User: This nanobody is designed against a rubrerythrin diiron-binding domain-containing protein from Eubacteriales. How does it sit?

Target: MDNKKGLVITNRDRVLRAWQNSTELVRDYQAYAHEIDDKELASLFAQYAEDEAFHASKLLELLL

Starting binder: EVQLVESGGGVVQPGGSLRLSCAASGFSISVINMYWYRQAAGIERELIASISQDGSTDYVDSVKGRFTISRDNSENTMYLQMNSLRAEDTGLYYCATYNIFDPDGTLVWGQGTLVTVSS

The two are predicted to dock like this:
């Protein structure tokens, strides 16, 4: 929404941005976990994807 | 992507019990919020129970005290224990979760499992 007096960054905007960043990381980390041959490193990224999915799910709750 | 598969439905007499299962894939069930819905003929799907990421549970009044939601993280499976079943509990039971990649809160559903309570 264009605000004629200027843009105001709301708490909802902060939550939305955080959700976007977390979901991007989920997708990246899942891709790394599937692409990497090193089993320990792939496992680390698989776990990190789960951590970011947890964050994304919490942030989504706040947007709904 | 999360996929959900329900099982455990069947035919049971009033006062009987059933345990439904919802097998999840894509993410650990501990990282997402999960829900049970049911749909009787001619009625919209209704939310009946939920389990959040921290294990907190909630129920609608019509099932409270009779149904228990739980999960087994090692099997990546959510359960619904249904006791003291009534004819009104007959319907198609679905598990669901939010698609975390959709800010509009689109639900991912299983195909459902049929519960029939009849004498």
């Amino acid at each position: 929404m264009d605000n004629k007096k200027g843009l105001v960054i709301t708490n909802r905007d902060r939550v939305l941005r955080a959700w976007q960043n977390s979901t991007e990381l989920v997708r990246d980390y899942q891709a790394y976990a599937h692409e990497i041959d090193d089993k320990e490193l792939a496992s680390l990224f698989a776990q990190y994807a789960e951590d970011e999915a947890f964050h994304a799910s919490k942030l989504l709750e706040l947007l709904l | 992507e999360v996929q959900l598969v329900e099982s455990g439905g069947g035919v049971v007499q009033p006062g009987g019990s059933l345990r439904l299962s919802c097998a999840a894939s894509g993410f650990s069930i501990s990282v997402i919020n999960m829900y049970w819905y049911r749909q009787a003929a001619g009625i919209e799907r209704e939310l009946i129970a939920s389990i959040s990421q921290d294990g907190s549970t909630d129920y609608v009044d019509s099932v409270k005290g009779r149904f228990t939601i739980s999960r087994d993280n090692s099997e990546n499976t959510m359960y619904l224990q249904m006791n003291s079943l009534r004819a009104e509990d007959t319907g198609l039971y679905y598990c669901a979760t939010y698609n975390i990649f959709d800010p509009d809160g689109t639900l991912v559903w299983g195909q459902g499992t049929l519960v029939t309570v009849s004498s």

Model: All structures and binding effects here are computed, with nothing measured. Numbering runs sequentially along each chain, without an antibody scheme.

The binder covers a mostly helical surface. In CDR1, Phe27 rests against target Val26, Gln30 and Ala53, Ser28 hydrogen-bonds to target Glu50, and Val31 meets target Phe54. In CDR2, Gln53 contacts target Phe54 and Lys58. In CDR3, Tyr98 meets target Leu64, Ile100 and Pro103 engage target Trp19, and Phe101 covers target Thr23, Val26 and Arg27. Each mutant is compared with the baseline, the best design so far.

User: Binder Asn33 grazes target Ser57 and Glu61. Does the binder attach better after Asn33 to Lys?

Model: Yes, it is predicted to attach better, and this becomes the baseline. Lys33 only brushes Glu61, but their opposite charges may help. Binder Gln53 trades its hydrogen bond to target Phe54's backbone for one to Glu61, binder Val31 gains a backbone bond to Ser57, and binder Tyr98 reaches target Leu60.

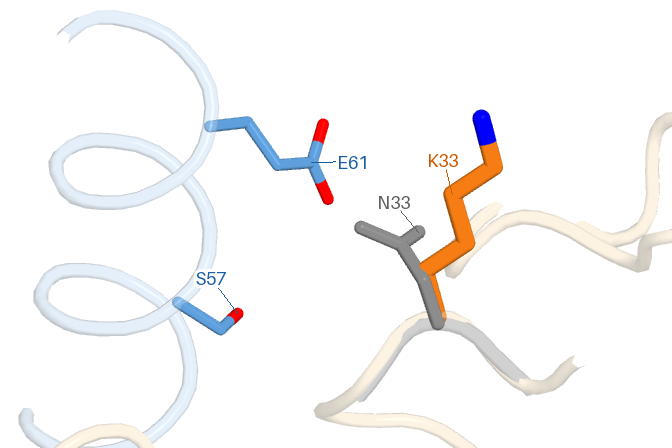
Asn33 to Lys, with the old side chain gray, the new one orange, and target Ser57 and Glu61 blue. Each close-up shows one of several predicted models, with close polar atoms joined by dashes; some don't hold up in repeat predictions, and the text doesn't count them.

User: Binder Gln53 touches target Phe54 and hydrogen-bonds to Ser57 and Glu61, while binder Asp104 skims target Leu64. Does Gln53 to Tyr with Asp104 to Ser improve affinity?

Model: No, predicted affinity drops sharply. No reliable pose emerges, and this pair alone cannot show which substitution is responsible.

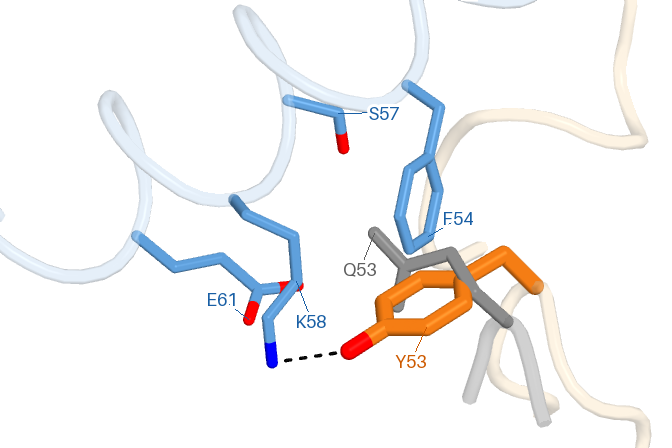
Gln53 to Tyr beside target Phe54, Ser57, Lys58 and Glu61.

User: Binder Ile100 contacts target Trp19, Ala53 and Ser57, and binder Phe101 covers target Thr23, Val26 and Arg27. Is Ile100 to Tyr with Phe101 to Gln tighter or looser?

Model: Much looser in the prediction, with no dependable placement. Disturbing two neighbouring hydrophobic contacts probably undermines the interface's core.

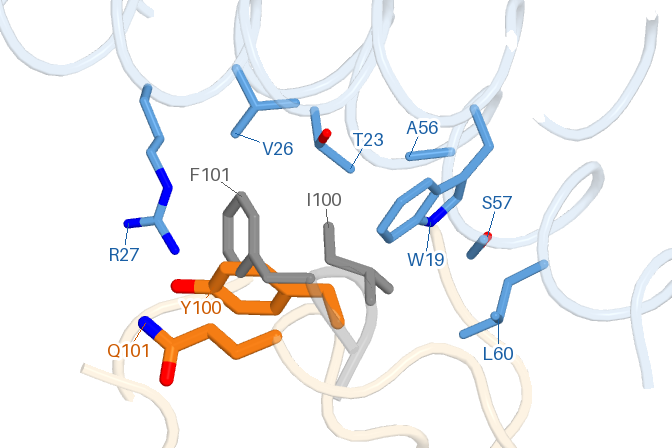
Ile100 to Tyr and Phe101 to Gln, overlaid on the baseline pose near target Trp19, Val26, Arg27 and Ser57.

User: In this baseline, binder Phe27 only grazes target Glu50. Does Phe27 to His reduce affinity?

Model: No, computed affinity seems steady, and the baseline keeps Phe27. Histidine lightly touches target Val26, Gln30, Glu50 and Ala53, so another flat ring apparently serves here.

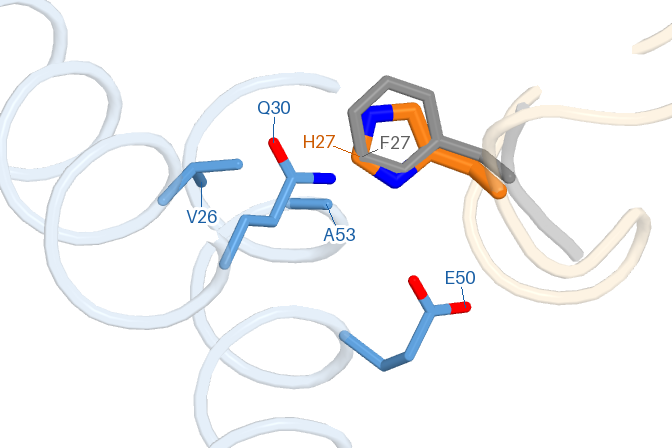
Phe27 to His among target Val26, Gln30, Glu50 and Ala53.

User: Binder Asn99 just reaches target Leu60. Will Asn99 to Arg bind worse?

Model: Yes, far worse by prediction, with no settled pose. So faint a contact does not explain this, though asparagine may help shape CDR3.

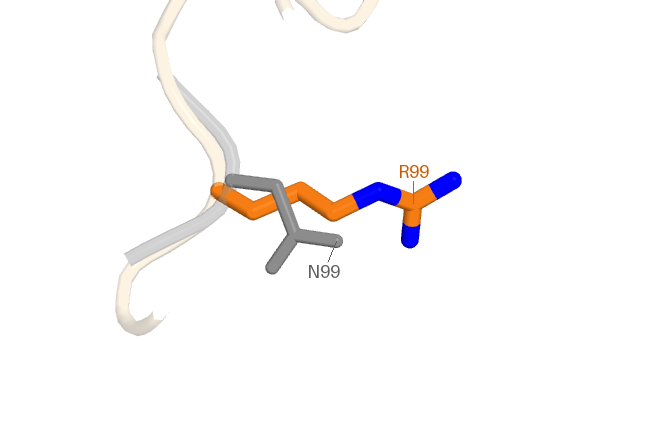
Asn99 to Arg overlaid on the baseline pose, with no target residue near enough to draw.

User: Binder Gln53 engages target Phe54, Ser57 and Glu61. Does the binder attach better with Gln53 to Tyr alone?

Model: No, it is modelled to attach far less well. Tyrosine lies against target Phe54 and Lys58 but lacks both of glutamine's hydrogen bonds. The ring may be too bulky for this largely polar site.

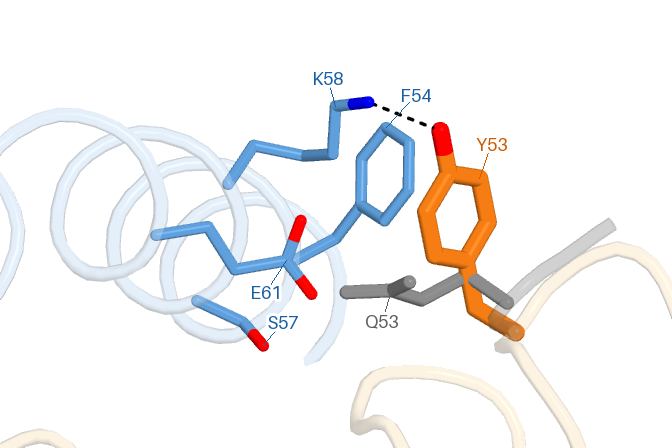
Gln53 to Tyr with target Phe54, Ser57, Lys58 and Glu61.

User: Binder Ser28 hydrogen-bonds to target Glu50 through both backbone and side chain. Does Ser28 to Asp improve affinity?

Model: No, predicted affinity falls steeply, and the pose becomes uncertain. Aspartate replaces a hydrogen-bond donor with a negative charge, which Glu50 probably repels.

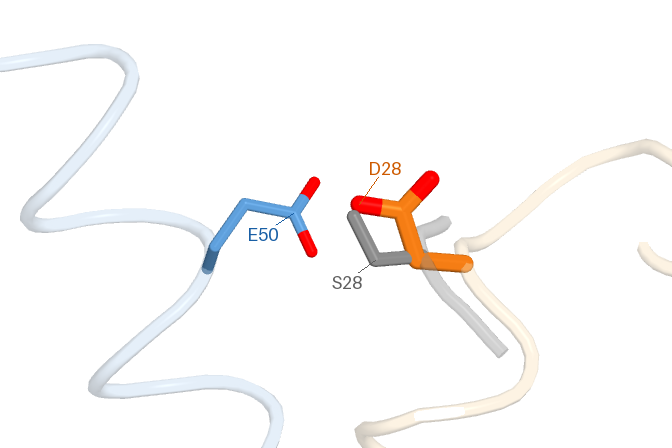
Ser28 to Asp beside target Glu50.

User: Binder Gln53 meets target Phe54, Ser57 and Glu61, and binder Phe101 meets target Thr23, Val26 and Arg27. Is Gln53 to Thr with Phe101 to Tyr tighter or looser?

Model: Far looser, as computed. Threonine keeps Phe54 but hydrogen-bonds to target Lys58 instead of Ser57 and Glu61, while tyrosine loses Val26. Binder Ser28 also drops a bond to target Glu50. Threonine's shorter reach or tyrosine's added hydroxyl could be responsible.

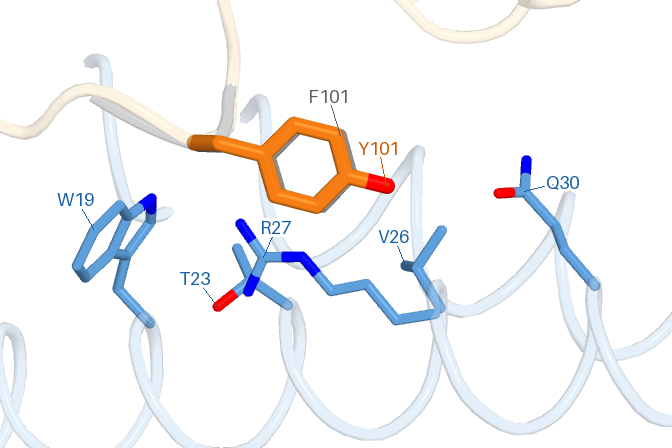
Phe101 to Tyr among target Trp19, Thr23, Val26, Arg27 and Gln30.

User: Binder Thr106 makes no lasting target contact. Does Thr106 to Asp reduce affinity?

Model: Yes, modelled affinity seems to decrease. Aspartate makes no lasting contact either, and binder Tyr98 loses target Leu60, suggesting an indirect effect through CDR3.

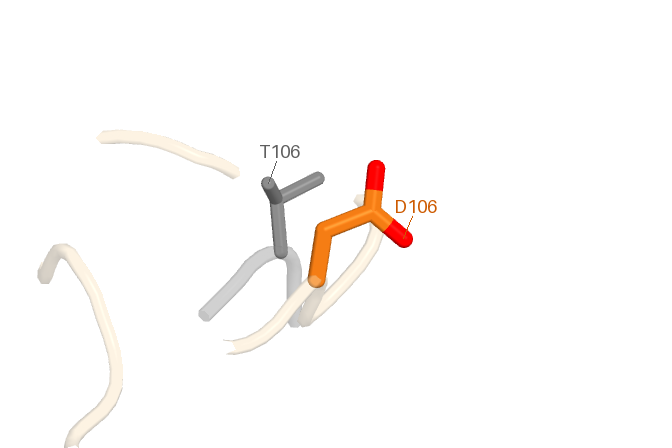
Thr106 to Asp, with no target residue close enough to show.

User: Binder Ile100 rests on target Ala53 and Ser57, with a backbone hydrogen bond to target Trp19. Will Ile100 to Tyr alone bind worse?

Model: Yes, it is expected to bind worse. Tyrosine keeps those contacts and adds target Ala56. However, binder Ser28 and Gln53 each lose a hydrogen bond, and binder Tyr98 leaves target Leu60. The larger ring may nudge the binder out of position.

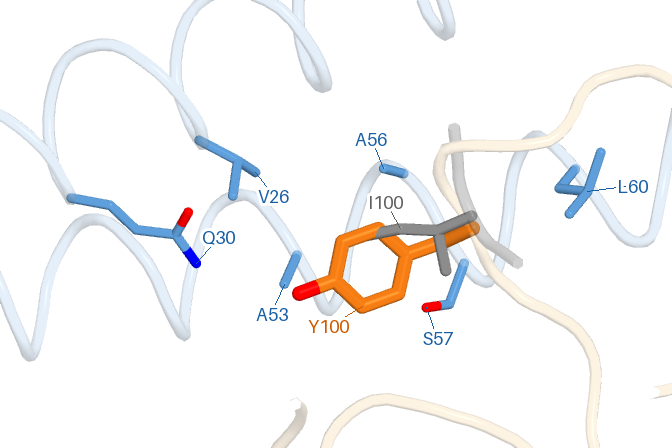
Ile100 to Tyr near target Ala53, Ala56, Ser57 and Leu60.

User: Binder Tyr98 lies against target Leu60 and Leu64, and binder Asp104 skims Leu64. Does the binder attach better after Tyr98 to Leu with Asp104 to Arg?

Model: Yes, predicted attachment is better, and both enter the baseline. Their contact partners are unchanged. Leucine may fit the target's leucines more neatly, or arginine may suit its net negative charge, but neither substitution can be credited separately.

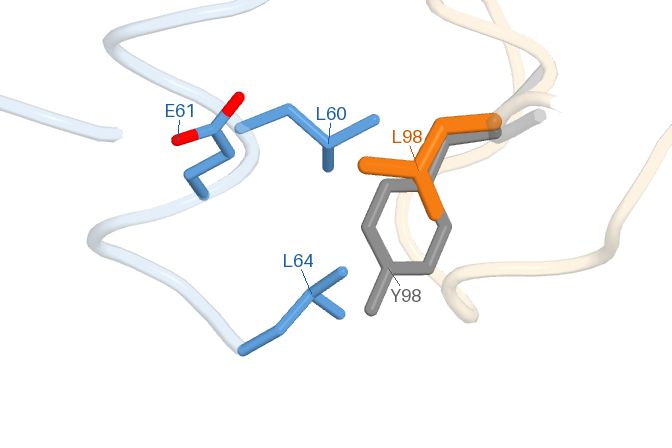
Tyr98 to Leu beside target Leu60, Glu61 and Leu64.

User: Binder Val31 touches target Phe54 and makes a backbone hydrogen bond to target Ser57. Does Val31 to Tyr improve affinity?

Model: No, computed affinity drops greatly. Tyrosine keeps both, bonds to target Gln47 and presses on target Glu50. But binder Ser28 loses both bonds to Glu50, and binder Phe27 loses target Gln30. The ring likely crowds out more valuable contacts than it adds.

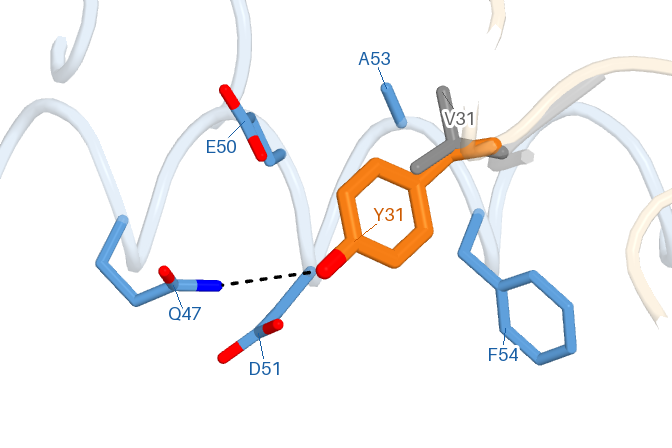
Val31 to Tyr near target Gln47, Glu50 and Phe54.

User: Binder Gln53 contacts target Phe54, Ser57 and Glu61, and binder Pro103 rests on target Trp19. Is Gln53 to Lys with Pro103 to Met tighter or looser?

Model: Much looser by prediction, without a trustworthy pose. Lysine might be repelled by target Lys58, although methionine's part cannot be separated.

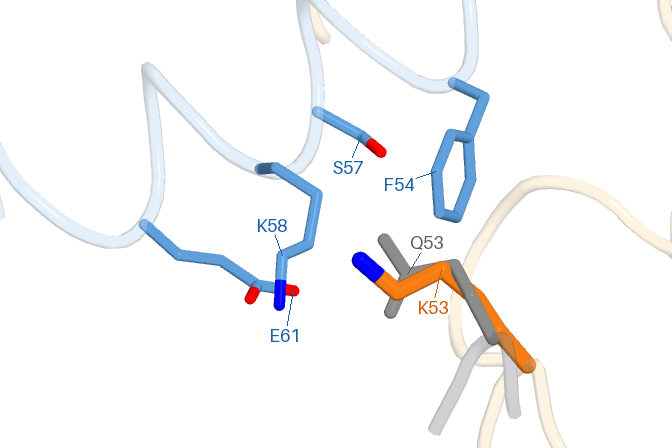
Gln53 to Lys beside target Phe54, Ser57, Lys58 and Glu61.

User: Binder Lys33 only brushes target Glu61. Does reverting Lys33 to Asn reduce affinity?

Model: Yes, predicted affinity seems to decrease sharply, and no clear pose remains. This fits an attraction between opposite charges, which needs little direct contact.

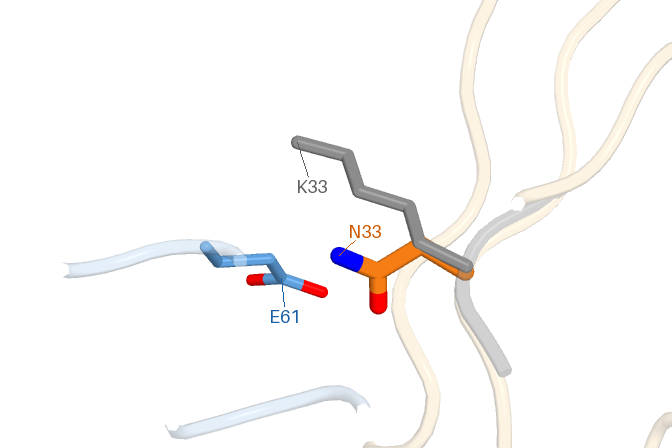
Lys33 to Asn overlaid on the baseline pose near target Glu61.

User: Binder Phe101 covers target Thr23, Val26 and Arg27. Will Phe101 to Leu bind worse?

Model: Yes, far worse as modelled, and its placement is uncertain. Leucine is still hydrophobic, so this patch probably needs phenylalanine's broad, flat face.

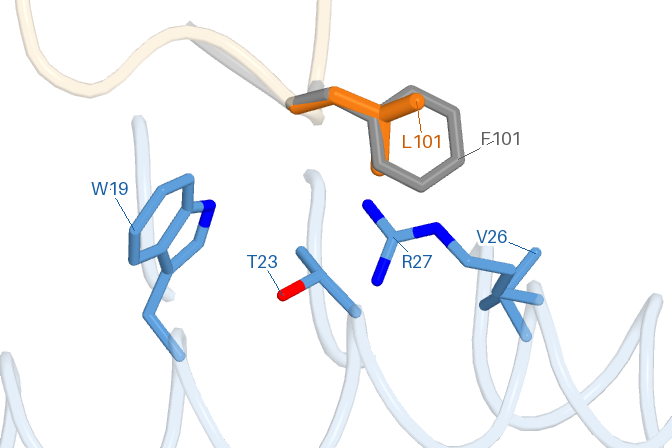
Phe101 to Leu among target Trp19, Thr23, Val26 and Arg27.

User: Binder Gln53 still meets target Phe54, Ser57 and Glu61. Does the current baseline attach better after Gln53 to Tyr?

Model: No, it is predicted to attach much less well. Tyrosine keeps both hydrogen bonds here and touches target Phe54 and Lys58. Yet binder Ser28 and Val31 each lose a bond, and binder Leu98 loses target Leu64, suggesting that the ring is awkward to accommodate.

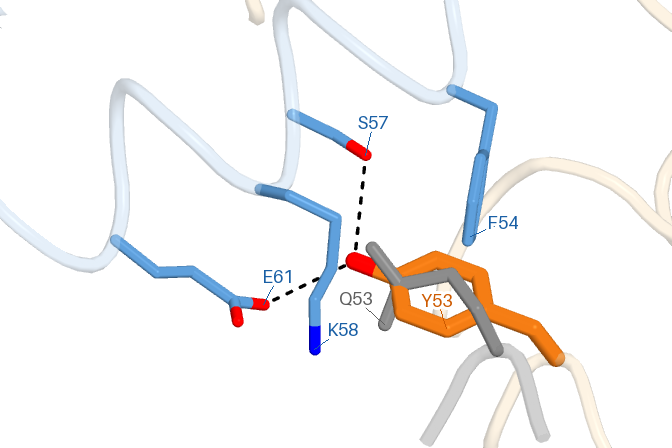
Gln53 to Tyr near target Phe54, Ser57, Lys58 and Glu61.

User: Binder Ile32 grazes target Ser57. Does Ile32 to Leu improve affinity?

Model: Yes, computed affinity improves, and Leu32 joins the baseline. It also only grazes Ser57, while binder Val31 loses its backbone bond to that residue. The contacts do not explain the gain.

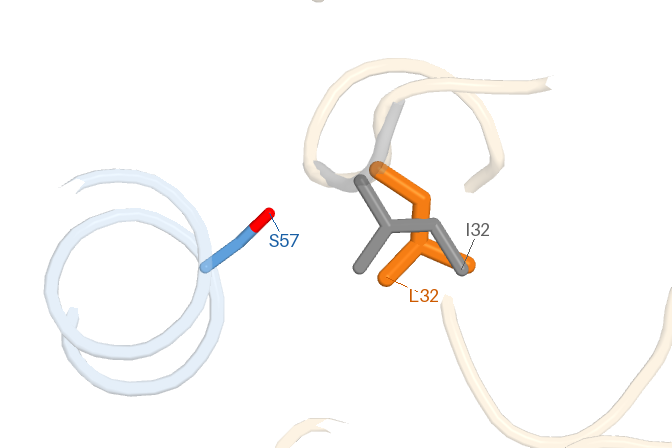
Ile32 to Leu beside target Ser57.

User: Binder Gln53 now lies against target Phe54 and Lys58 and bonds to Ser57 and Glu61. With binder Leu32 present, is Gln53 to Tyr tighter or looser?

Model: Far looser in the prediction. Tyrosine retains all those partners and both bonds, so the contacts leave this unexplained. Glutamine's slimmer, flexible shape may simply fit better.

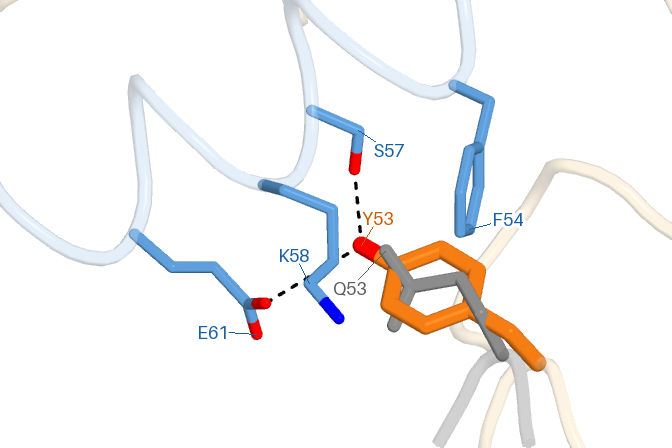
Gln53 to Tyr among target Phe54, Ser57, Lys58 and Glu61.

User: Binder Leu32 skims target Ser57, and binder Pro103 rests on target Trp19. Does Leu32 to Met with Pro103 to Leu reduce affinity?

Model: No, predicted affinity seems steady, and the baseline stands. Methionine still skims Ser57, while leucine keeps Trp19 and adds target Leu16 and Leu63. The extra contacts may be worth little, or the substitutions may offset each other.

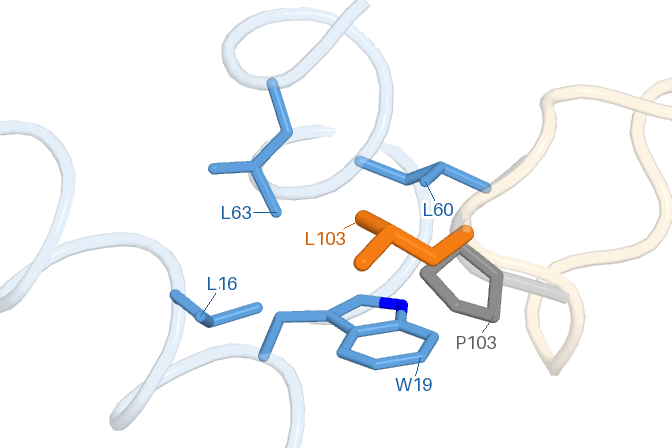
Pro103 to Leu near target Leu16, Trp19, Leu60 and Leu63.

User: Which design is best overall?

Model: The one carrying Ile32 to Leu, Asn33 to Lys, Tyr98 to Leu and Asp104 to Arg. It is predicted to bind far better than the start, with a confidently modelled interface where binder Lys33 lies against target Glu61.

Its sequence: EVQLVESGGGVVQPGGSLRLSCAASGFSISVLKMYWYRQAAGIERELIASISQDGSTDYVDSVKGRFTISRDNSENTMYLQMNSLRAEDTGLYYCATLNIFDPRGTLVWGQGTLVTVSS

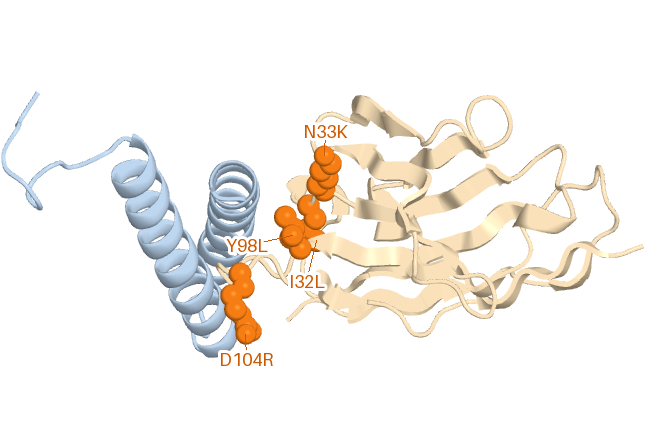
The final complex, with the target pale blue, the binder pale orange and side chains that differ from the start as orange spheres.

User: What does this target want from a binder?

Model: The predictions favor a hydrophobic CDR3 surface: Phe101's ring over target Thr23, Val26 and Arg27, the compact Ile100 against target Ala53, Ala56 and Ser57, and Pro103 on target Trp19. Binder Leu98, on target Leu60 and Leu64, is favored as a pair with binder Arg104.

Around this, they favor matched polar partners on the binder: the small donor Ser28 for target Glu50, the slender Gln53 for target Ser57 and Glu61, and the positive Lys33 near Glu61. They also prefer leucine to isoleucine at binder position 32 and tolerate histidine at 27.

They disfavor tyrosine at binder positions 31, 53 and 100, aspartate at 28 and 106, arginine at 99 and leucine at 101. Here, a larger side chain that touches more of the target often lowers predicted affinity, probably by disturbing the existing fit.